Client: How does a small helical binder hold a site that mixes exposed hydrophobic side chains, lysines and a cluster of acids? The target is a class I SAM-dependent methyltransferase from Negativibacillus massiliensis.

Target: MSDTKEKYWDFIWNQPDLPEKIKFAFSVKKFDKQKILDILKKENKKTICDAGCGFGMYALYFAKYGFRVSGFDVSQQAVTAAQKILQENNFLFDSFVVSSITDVHFEDHRFDAVFSNSVLDHMMLCDAQKGIAELERITKEDGIIYLSFDILDEEDERLPHEILPDGSYQYTKGNRSGMILYPHTEESVREFVKGREILFMDCSKGQIEVIYRNR

Starting binder: VDEEELREFAKIVIDYLKDKLDKGEIDESSLAFYIYFALLFRFDIGSRLAFKLVSKVLKIIKEMRK

A model of the two together, with the target as the first chain:
């Protein structure tokens, strides 16, 4: 079921001279994730898993703020690069593994926090539900989970795509070919975390960000 | 992300890749992925919006170099 999704993301991560491209990206970084940092520090959280880590930019970000980081991605190239960037910056890391978010190779209740930035919106709803269950499984009781989801705009509606059975878009042409996007709303995200304590939610930047407490 | 921010970003890309651009040692695909990864973290945006902006940045770079 996930082979086409994994091949698309594998293409992204197999770019020539990838370490130099990542080094440049880090050198021009201007974002901050202050809200999740503040929550994690206030609650004395120490360990964090970067779920869908790519080449480890967020893992490196949290490592610089003193967290012990782990992560996973479907791409071996991404996992290897994430470990390398942490080592090159003299940070120790816990564990990086190759896993699908729907079948994560970490044990139950391992991490104080899990961070997943724009991963669950790139799959069909049934897979996203499995992914959320896996992220909650690997997070400790009373642990913290960060999720973000892209909000579709008018151009996303216009670009060539098919509509999958659950309403997800699968793009068919250009540099997006193979990409899946589910059109999440604030309401759909609230439904995913229904019954959990929401610590922060923001929809104002073309993304839906939610920070919530695991059971 | 507004036009002025993208033009500032384009200057940073040109400066970083100046030697390769001047010597013609970088193809458009490789340049596009330098831009793509940098957009993700410069502007705190997702993959979808970053891909949309790549072609706009490429046009700005071409304009600035002529």
């Amino acid at each position: 079921m996930s082979d086409t999704k994994e091949k698309y993301w594998d293409f992204i991560w197999n770019q020539p001279d990838l370490p130099e491209k990542i080094k440049f990206a880090f050198s021009v970084k201007k974002f901050d994730k202050q809200k999740i940092l503040d929550i994690l520090k206030k609650e004395n959280k120490k360990t964090i898993c970067d779920a869908g880590c790519g080449f480890g930019m967020y893992a490196l970000y949290f490592a610089k703020y003193g967290f012990r980081v782990s992560g996973f991605d479907v791409s071996q190239q991404a996992v290897t690069a994430a470990q390398k960037i942490l080592q090159e910056n003299n940070f120790l890391f816990d564990s990086f593994v190759v896993s699908s978010i729907t079948d994560v190779h970490f044990e139950d209740h391992r991490f104080d926090a899990v961070f997943s930035n724009s991963v669950l919106d790139h799959m069909m709803l049934c897979d996203a539900q499995k992914g959320i269950a896996e992220l909650e499984r690997i997070t400790k009781e009373d642990g913290i989970i960060y999720l973000s989801f892209d909000i579709l705009d008018e151009e996303d509606e216009r670009l060539p795509h098919e509509i999958l059975p659950d309403g997800s878009y699968q793009y068919t042409k250009g540099n997006r070919s193979g990409m899946i996007l589910y059109p999440h709303t604030e309401e759909s995200v609230r439904e995913f975390v229904k019954g959990r304590e929401i610590l922060f939610m923001d929809c104002s930047k073309g993304q839906i960000e939610v920070i919530y407490r695991n059971r | 992300v507004d036009e002025e921010e993208l033009r500032e970003f384009a200057k940073i890309v040109i400066d970083y890749l100046k030697d390769k651009l001047d010597k013609g040692e970088i193809d458009e695909s490789s340049l596009a992925f330098y831009i793509y990864f940098a957009l993700l973290f410069r502007f705190d945006i997702g993959s979808r919006l970053a891909f949309k902006l790549v072609s706009k940045v490429l046009k700005i770079i071409k304009e600035m170099r002529k």

Consultant: It has to cover greasy surface while finding partners for the polar groups it takes out of water. All structures and outcomes here are computed, not measured, and real binding may differ.

Client: The first mutant is Y34I+D44I+F51R. Binder Y34 lies against target K21 and F24, D44 touches target F31 and pairs with K33, and F51 covers target I12. Would this hurt binding?

Consultant: Yes, it's predicted to hurt badly, and no reliable bound arrangement emerges. Losing aromatic packing and a salt bridge together may be too much, though no single substitution can be blamed.

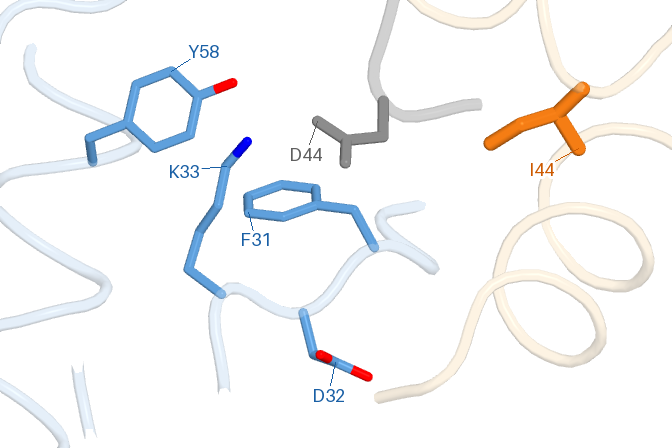
D44I is overlaid on the earlier pose near target F31 and K33, with the old side chain gray, the new one orange and target residues blue. Throughout, dashed lines are the polar contacts of just the one model drawn; the text goes by what most predictions agree on, which may be fewer bonds.

Client: In the binder's second helix, A38 meets target F24 and A25, while R42 touches target K30 and hydrogen-bonds to the V28 backbone. What's the effect of A38I+R42T?

Consultant: Negative, and strongly so in the prediction, which cannot place the binder with confidence. Isoleucine may crowd the target helix, or threonine may fall short of the backbone.

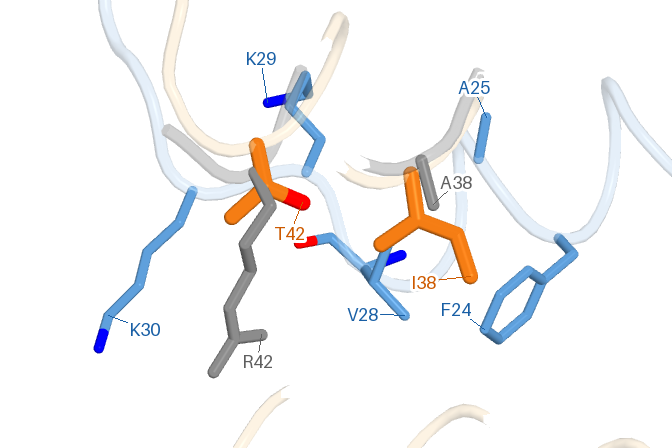
A38I+R42T is overlaid on the earlier pose beside target F24, A25, V28 and K30.

Client: Binder F41 sits among target A25, K29, F31 and M57, with backbone hydrogen bonds to K30 and F31. Is F41Y a poorer binder than the baseline?

Consultant: No, it is predicted to be better, and becomes the baseline. Tyrosine keeps the backbone bonds and trades target A25 for F55 and Y58, suggesting that the longer side chain fills this partly aromatic pocket better. Elsewhere, binder R48 gains a salt bridge to target D150.

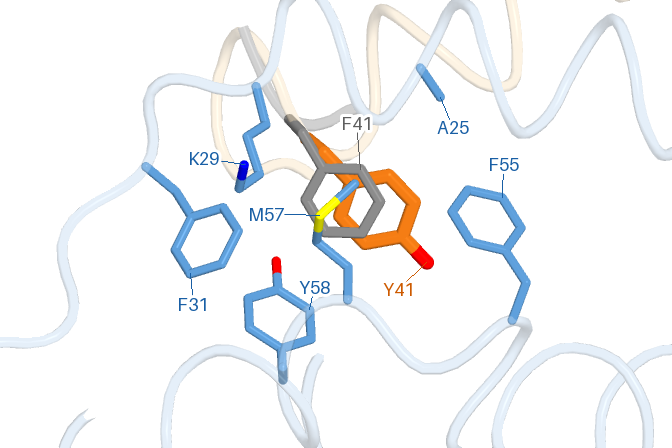
F41Y is shown among target F31, F55, M57 and Y58.

Client: Besides that tyrosine, binder Y36 rests on target I12, and D44 contacts target F31, K33 and Y58. Is the binder improved by Y36P+Y41D+D44S?

Consultant: It appears not; predicted binding worsens greatly, with no dependable complex. Proline may disrupt the second helix, aspartate puts charge where a ring fits, and serine cannot form a salt bridge.

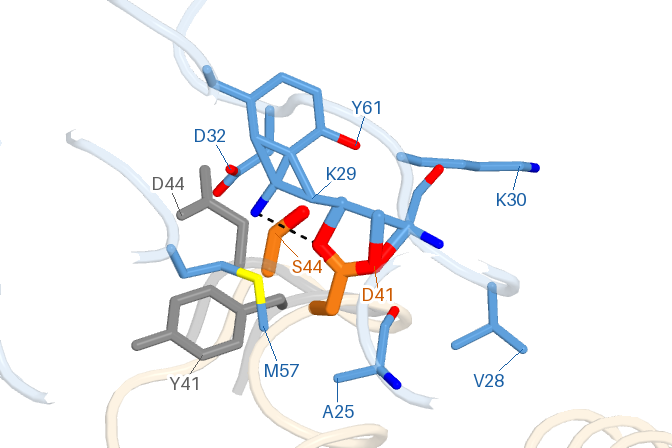
Y41D+D44S is shown near target K29, K30, D32 and M57.

Client: Binder Y16, in the first helix, leans on target F24; F51, in the third, touches target I12, N175 and M179. Would Y16F+F51H hurt how it sticks?

Consultant: No, it's expected to help, actually, and both substitutions join the baseline. F16 stays on target F24, while H51 hydrogen-bonds to target Y8 and lies against N175 and R176. A polar ring plausibly suits those neighbours, but the credit cannot be divided.

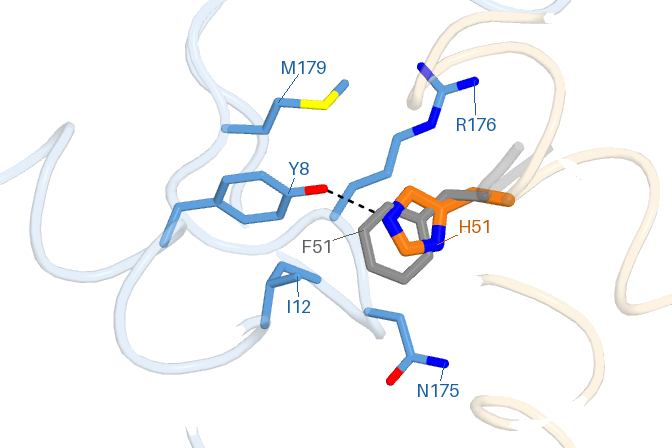
F51H is shown with target Y8, I12, N175, R176 and M179.

Client: Binder S30 hydrogen-bonds to target K21, and R48 forms salt bridges with target D153 and D156. What does S30A+R48Q do?

Consultant: Neutral is the prediction, so the baseline stays. A30 only grazes target K21, while Q48 hydrogen-bonds to target D150, Y171 and R176. Those bonds may offset the lost charge pairing.

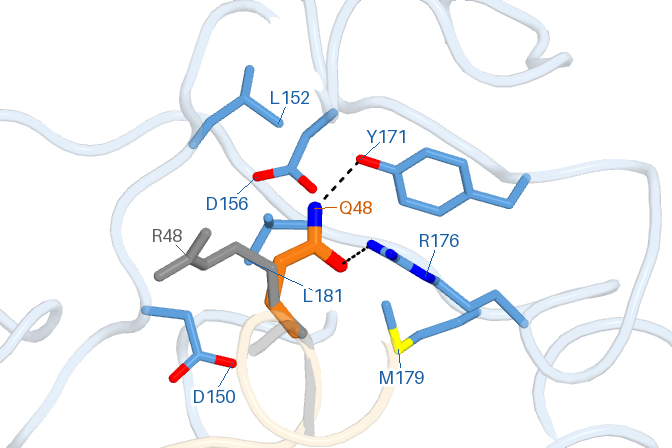
R48Q is shown among target D150, D156, Y171 and R176.

Client: Binder V13 and F16 both press on target F24. Does V13M+F16W make a poorer binder?

Consultant: Yes, a poorer one in the model. Both still meet F24, and W16 also reaches target K23 and S27, but binder I12 loses its contact with F24. The extra bulk may disturb the fit despite touching more of the target.

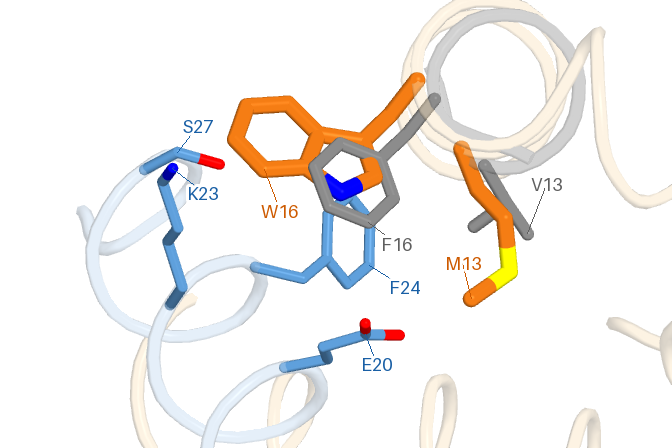
V13M+F16W is shown beside target E20, K23, F24 and S27.

Client: Binder Y34 hydrogen-bonds to target E20, R42 to the target's V28 backbone, and S47 to target Y8. Is Y34F+R42H+S47P an improvement?

Consultant: It appears not; predicted binding hardly changes, and the baseline stands. F34 still covers target E20, K21 and F24, H42 preserves the backbone bond, and P47 meets target H122. The ring at binder position 34 seems to matter more than its hydroxyl.

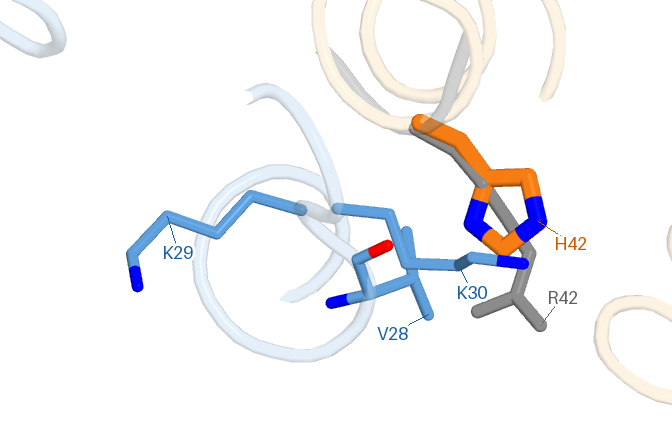
R42H is shown beside target V28, K29 and K30.

Client: Binder F37 nestles among target I12, W13, Q15, L18, K21 and F55. With S47 bonded to target Y8 and R48 paired with the target's acids, would F37N+S47H+R48E hurt?

Consultant: Yes, it's predicted to hurt severely, leaving the binder's placement uncertain. Asparagine probably fills the hydrophobic pocket poorly, and glutamate would face like charges.

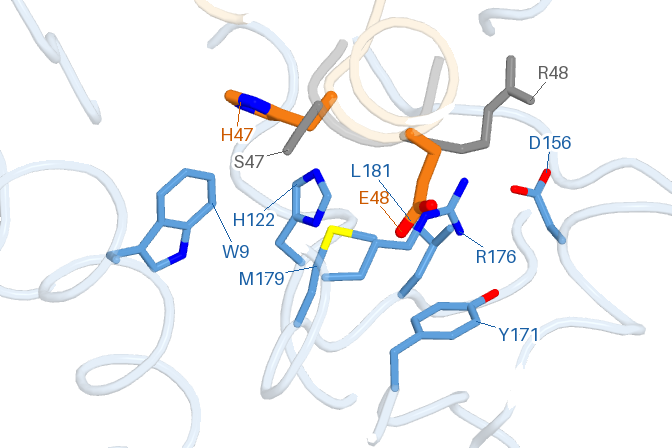
S47H+R48E is overlaid on the earlier pose near target H122, D156 and R176.

Client: The binder's own I12 touches target F24. What's the effect of I12K?

Consultant: Neutral, as computed, so isoleucine stays. The lysine lies against target V28 instead, and binder F9 picks up contact with F24, perhaps compensating.

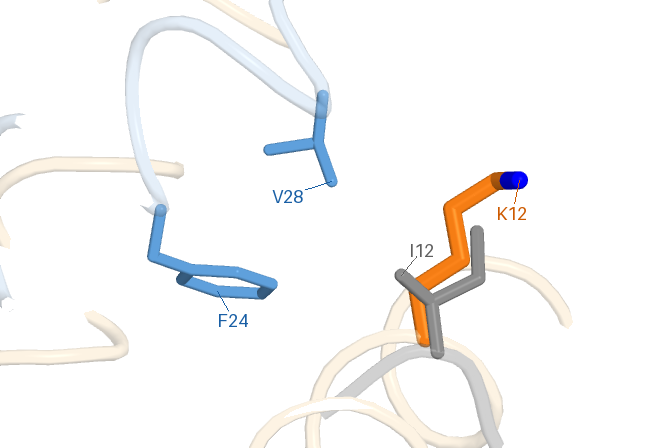
Binder I12K is shown with target F24 and V28.

Client: Binder A32 grazes target N175, F33 contacts target F11, I12, Q15, K21 and N175, and Y34 covers target E20, K21 and F24. Is A32R+F33K+Y34H poorer than the baseline?

Consultant: Yes, far poorer by prediction, with no trustworthy interface to inspect. Likely causes are lost aromatic surface and added positive charge near target K21.

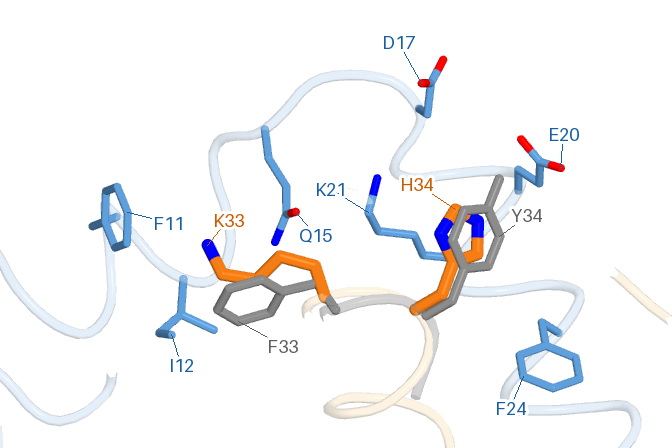
F33K+Y34H is shown near target F11, I12, K21 and F24.

Client: Binder Y36 rests on target I12, while F9 and L40 only brush target V28 and Y58, respectively. Is the binder improved by F9T+Y36Q+L40A?

Consultant: It appears not; modelled binding falls sharply, and no convincing complex forms. Such light contacts don't explain that. These residues may support the binder's own fold.

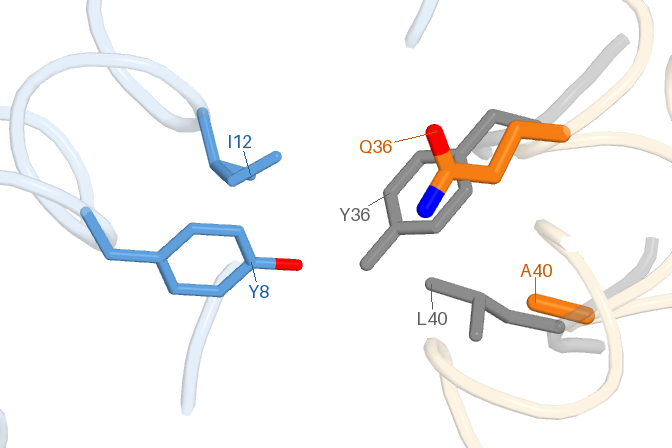
Y36Q+L40A is overlaid on the earlier pose near target Y8 and I12.

Client: Binder A38 touches target F24, R42 sits against target V28 and K30, and K52 pairs with target D153 and E155. Would A38G+R42H+K52R hurt binding?

Consultant: No, it's predicted to help, and this mutant becomes the baseline. R52 extends the salt bridges to target D156, H42 keeps the bond to target V28, and G38 makes little contact. Binder K20 also pairs with target D17. Arginine's broad charged group and less repulsion between position 42 and target K30 could both contribute, but neither is isolated.

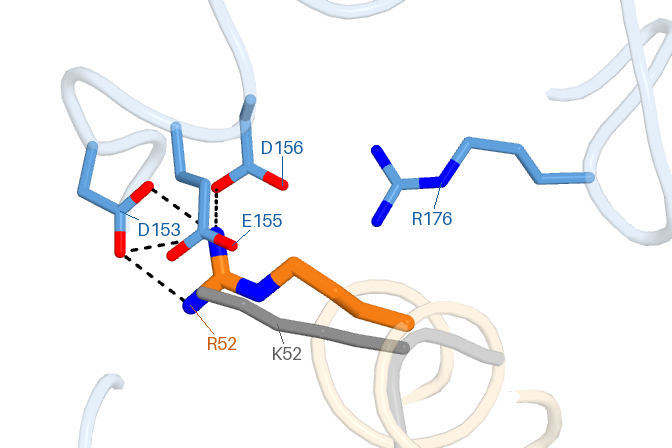
K52R is shown with target D153, E155, D156 and R176.

Client: So binder R52 now bridges target D153, E155 and D156. What's the verdict on R52M?

Consultant: Negative, by prediction. Methionine still lies against target E155 but forms no salt bridges, and binder R48 loses a hydrogen bond to the target's G206 backbone. As a lone substitution, this points to the value of positive charge here.

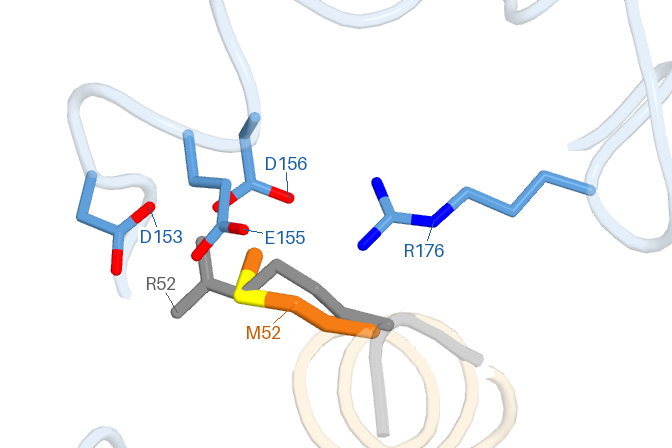
R52M is shown beside target D153, E155 and D156.

Client: Binder F9 now rests on target F24. Is the F9Y mutant a poorer binder?

Consultant: No, it is predicted to be equivalent, and phenylalanine stays. The ring keeps the same contact, and the hydroxyl apparently adds little.

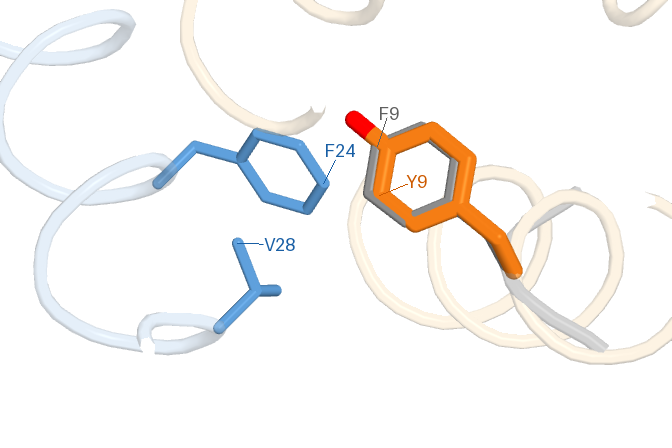
F9Y is shown near target F24 and V28.

Client: Binder S30 bonds to target K21, F37 sits among target I12, L18, K21 and F55, and R52 pairs with the target's acids. Does S30I+F37M+R52E improve things?

Consultant: It appears not; predicted binding is much worse. I30 loses the hydrogen bond, M37 gives up target I12 and L18 while reaching I22, and E52 faces target D153 and D156. Repulsion probably compounds poorer packing.

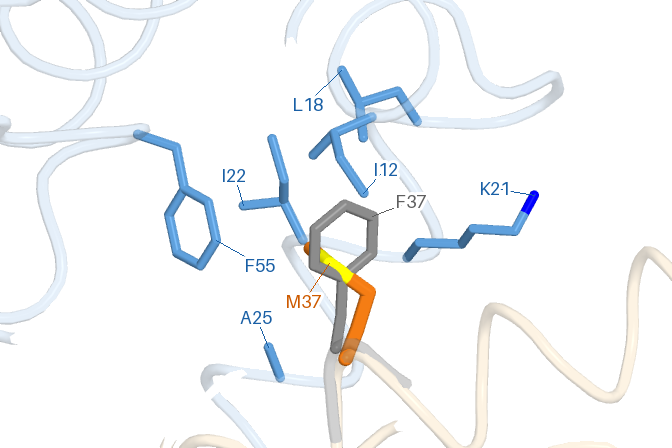
F37M is shown among target I12, L18, K21, I22 and F55.

Client: Binder V13 touches target F24, Y36 now just skims target Y8 and I12, and R52 has its salt bridges. Would V13I+Y36M+R52I hurt?

Consultant: Yes, it's predicted to hurt a great deal. I13 keeps target F24, M36 has no stable partner on the target, and I52 merely rests on target E155. Lost charge pairing fits the other replacements of R52, though the accompanying substitutions may add to the damage.

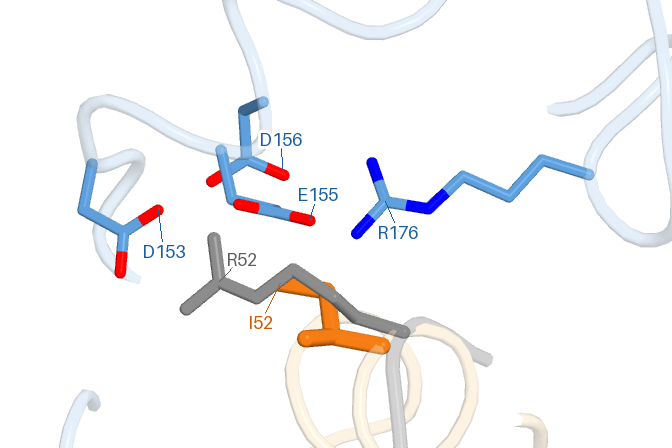
R52I is shown beside target D153, E155 and D156.

Client: Which design comes out best overall?

Consultant: The one carrying Y16F+A38G+F41Y+R42H+F51H+K52R. It is predicted to bind far better than the start, with a confidently modelled interface.

Final binder: VDEEELREFAKIVIDFLKDKLDKGEIDESSLAFYIYFGLLYHFDIGSRLAHRLVSKVLKIIKEMRK

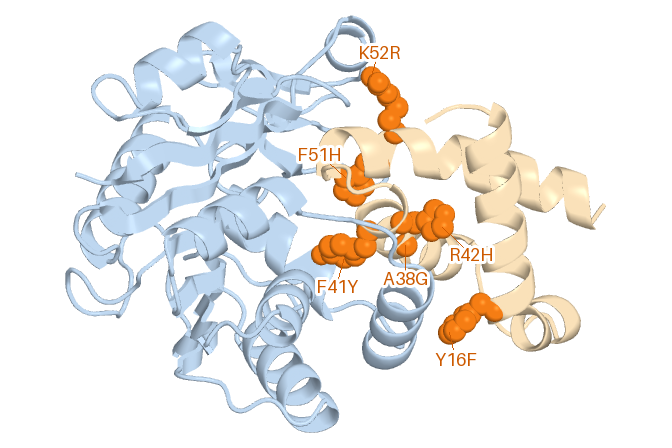
The final complex has the target in pale blue and the binder in pale orange, with side chains that differ from the start as orange spheres.

Client: What does this target want from a binder?

Consultant: The predictions favor an aromatic face on the binder's second helix: F33 against target F11 and I12, a ring at 34 over target K21 and F24, and F37 reaching target L18 and F55. Tyrosine at 41, beside target F55 and Y58, is the one gain traced to a single substitution. On the first helix, binder F9, V13 and F16 surround target F24 with hydrophobic surface, while position 12 tolerates lysine.

Around that core, they favor matched polar groups: binder H42 bonding to the target's V28 backbone, D44 by target K33, H51 by target Y8, and a positive residue at 52, arginine in the best design, facing target D153, E155 and D156. Binder position 48 seems to accept either arginine or a hydrogen-bonding glutamine.

They argue against removing the charge at binder position 52. With less certainty, because the substitutions come in groups, they also disfavor acids at 41, 48 or 52, extra bulk at 13, 16 or 38, proline within the second helix, and stripping out its aromatic rings.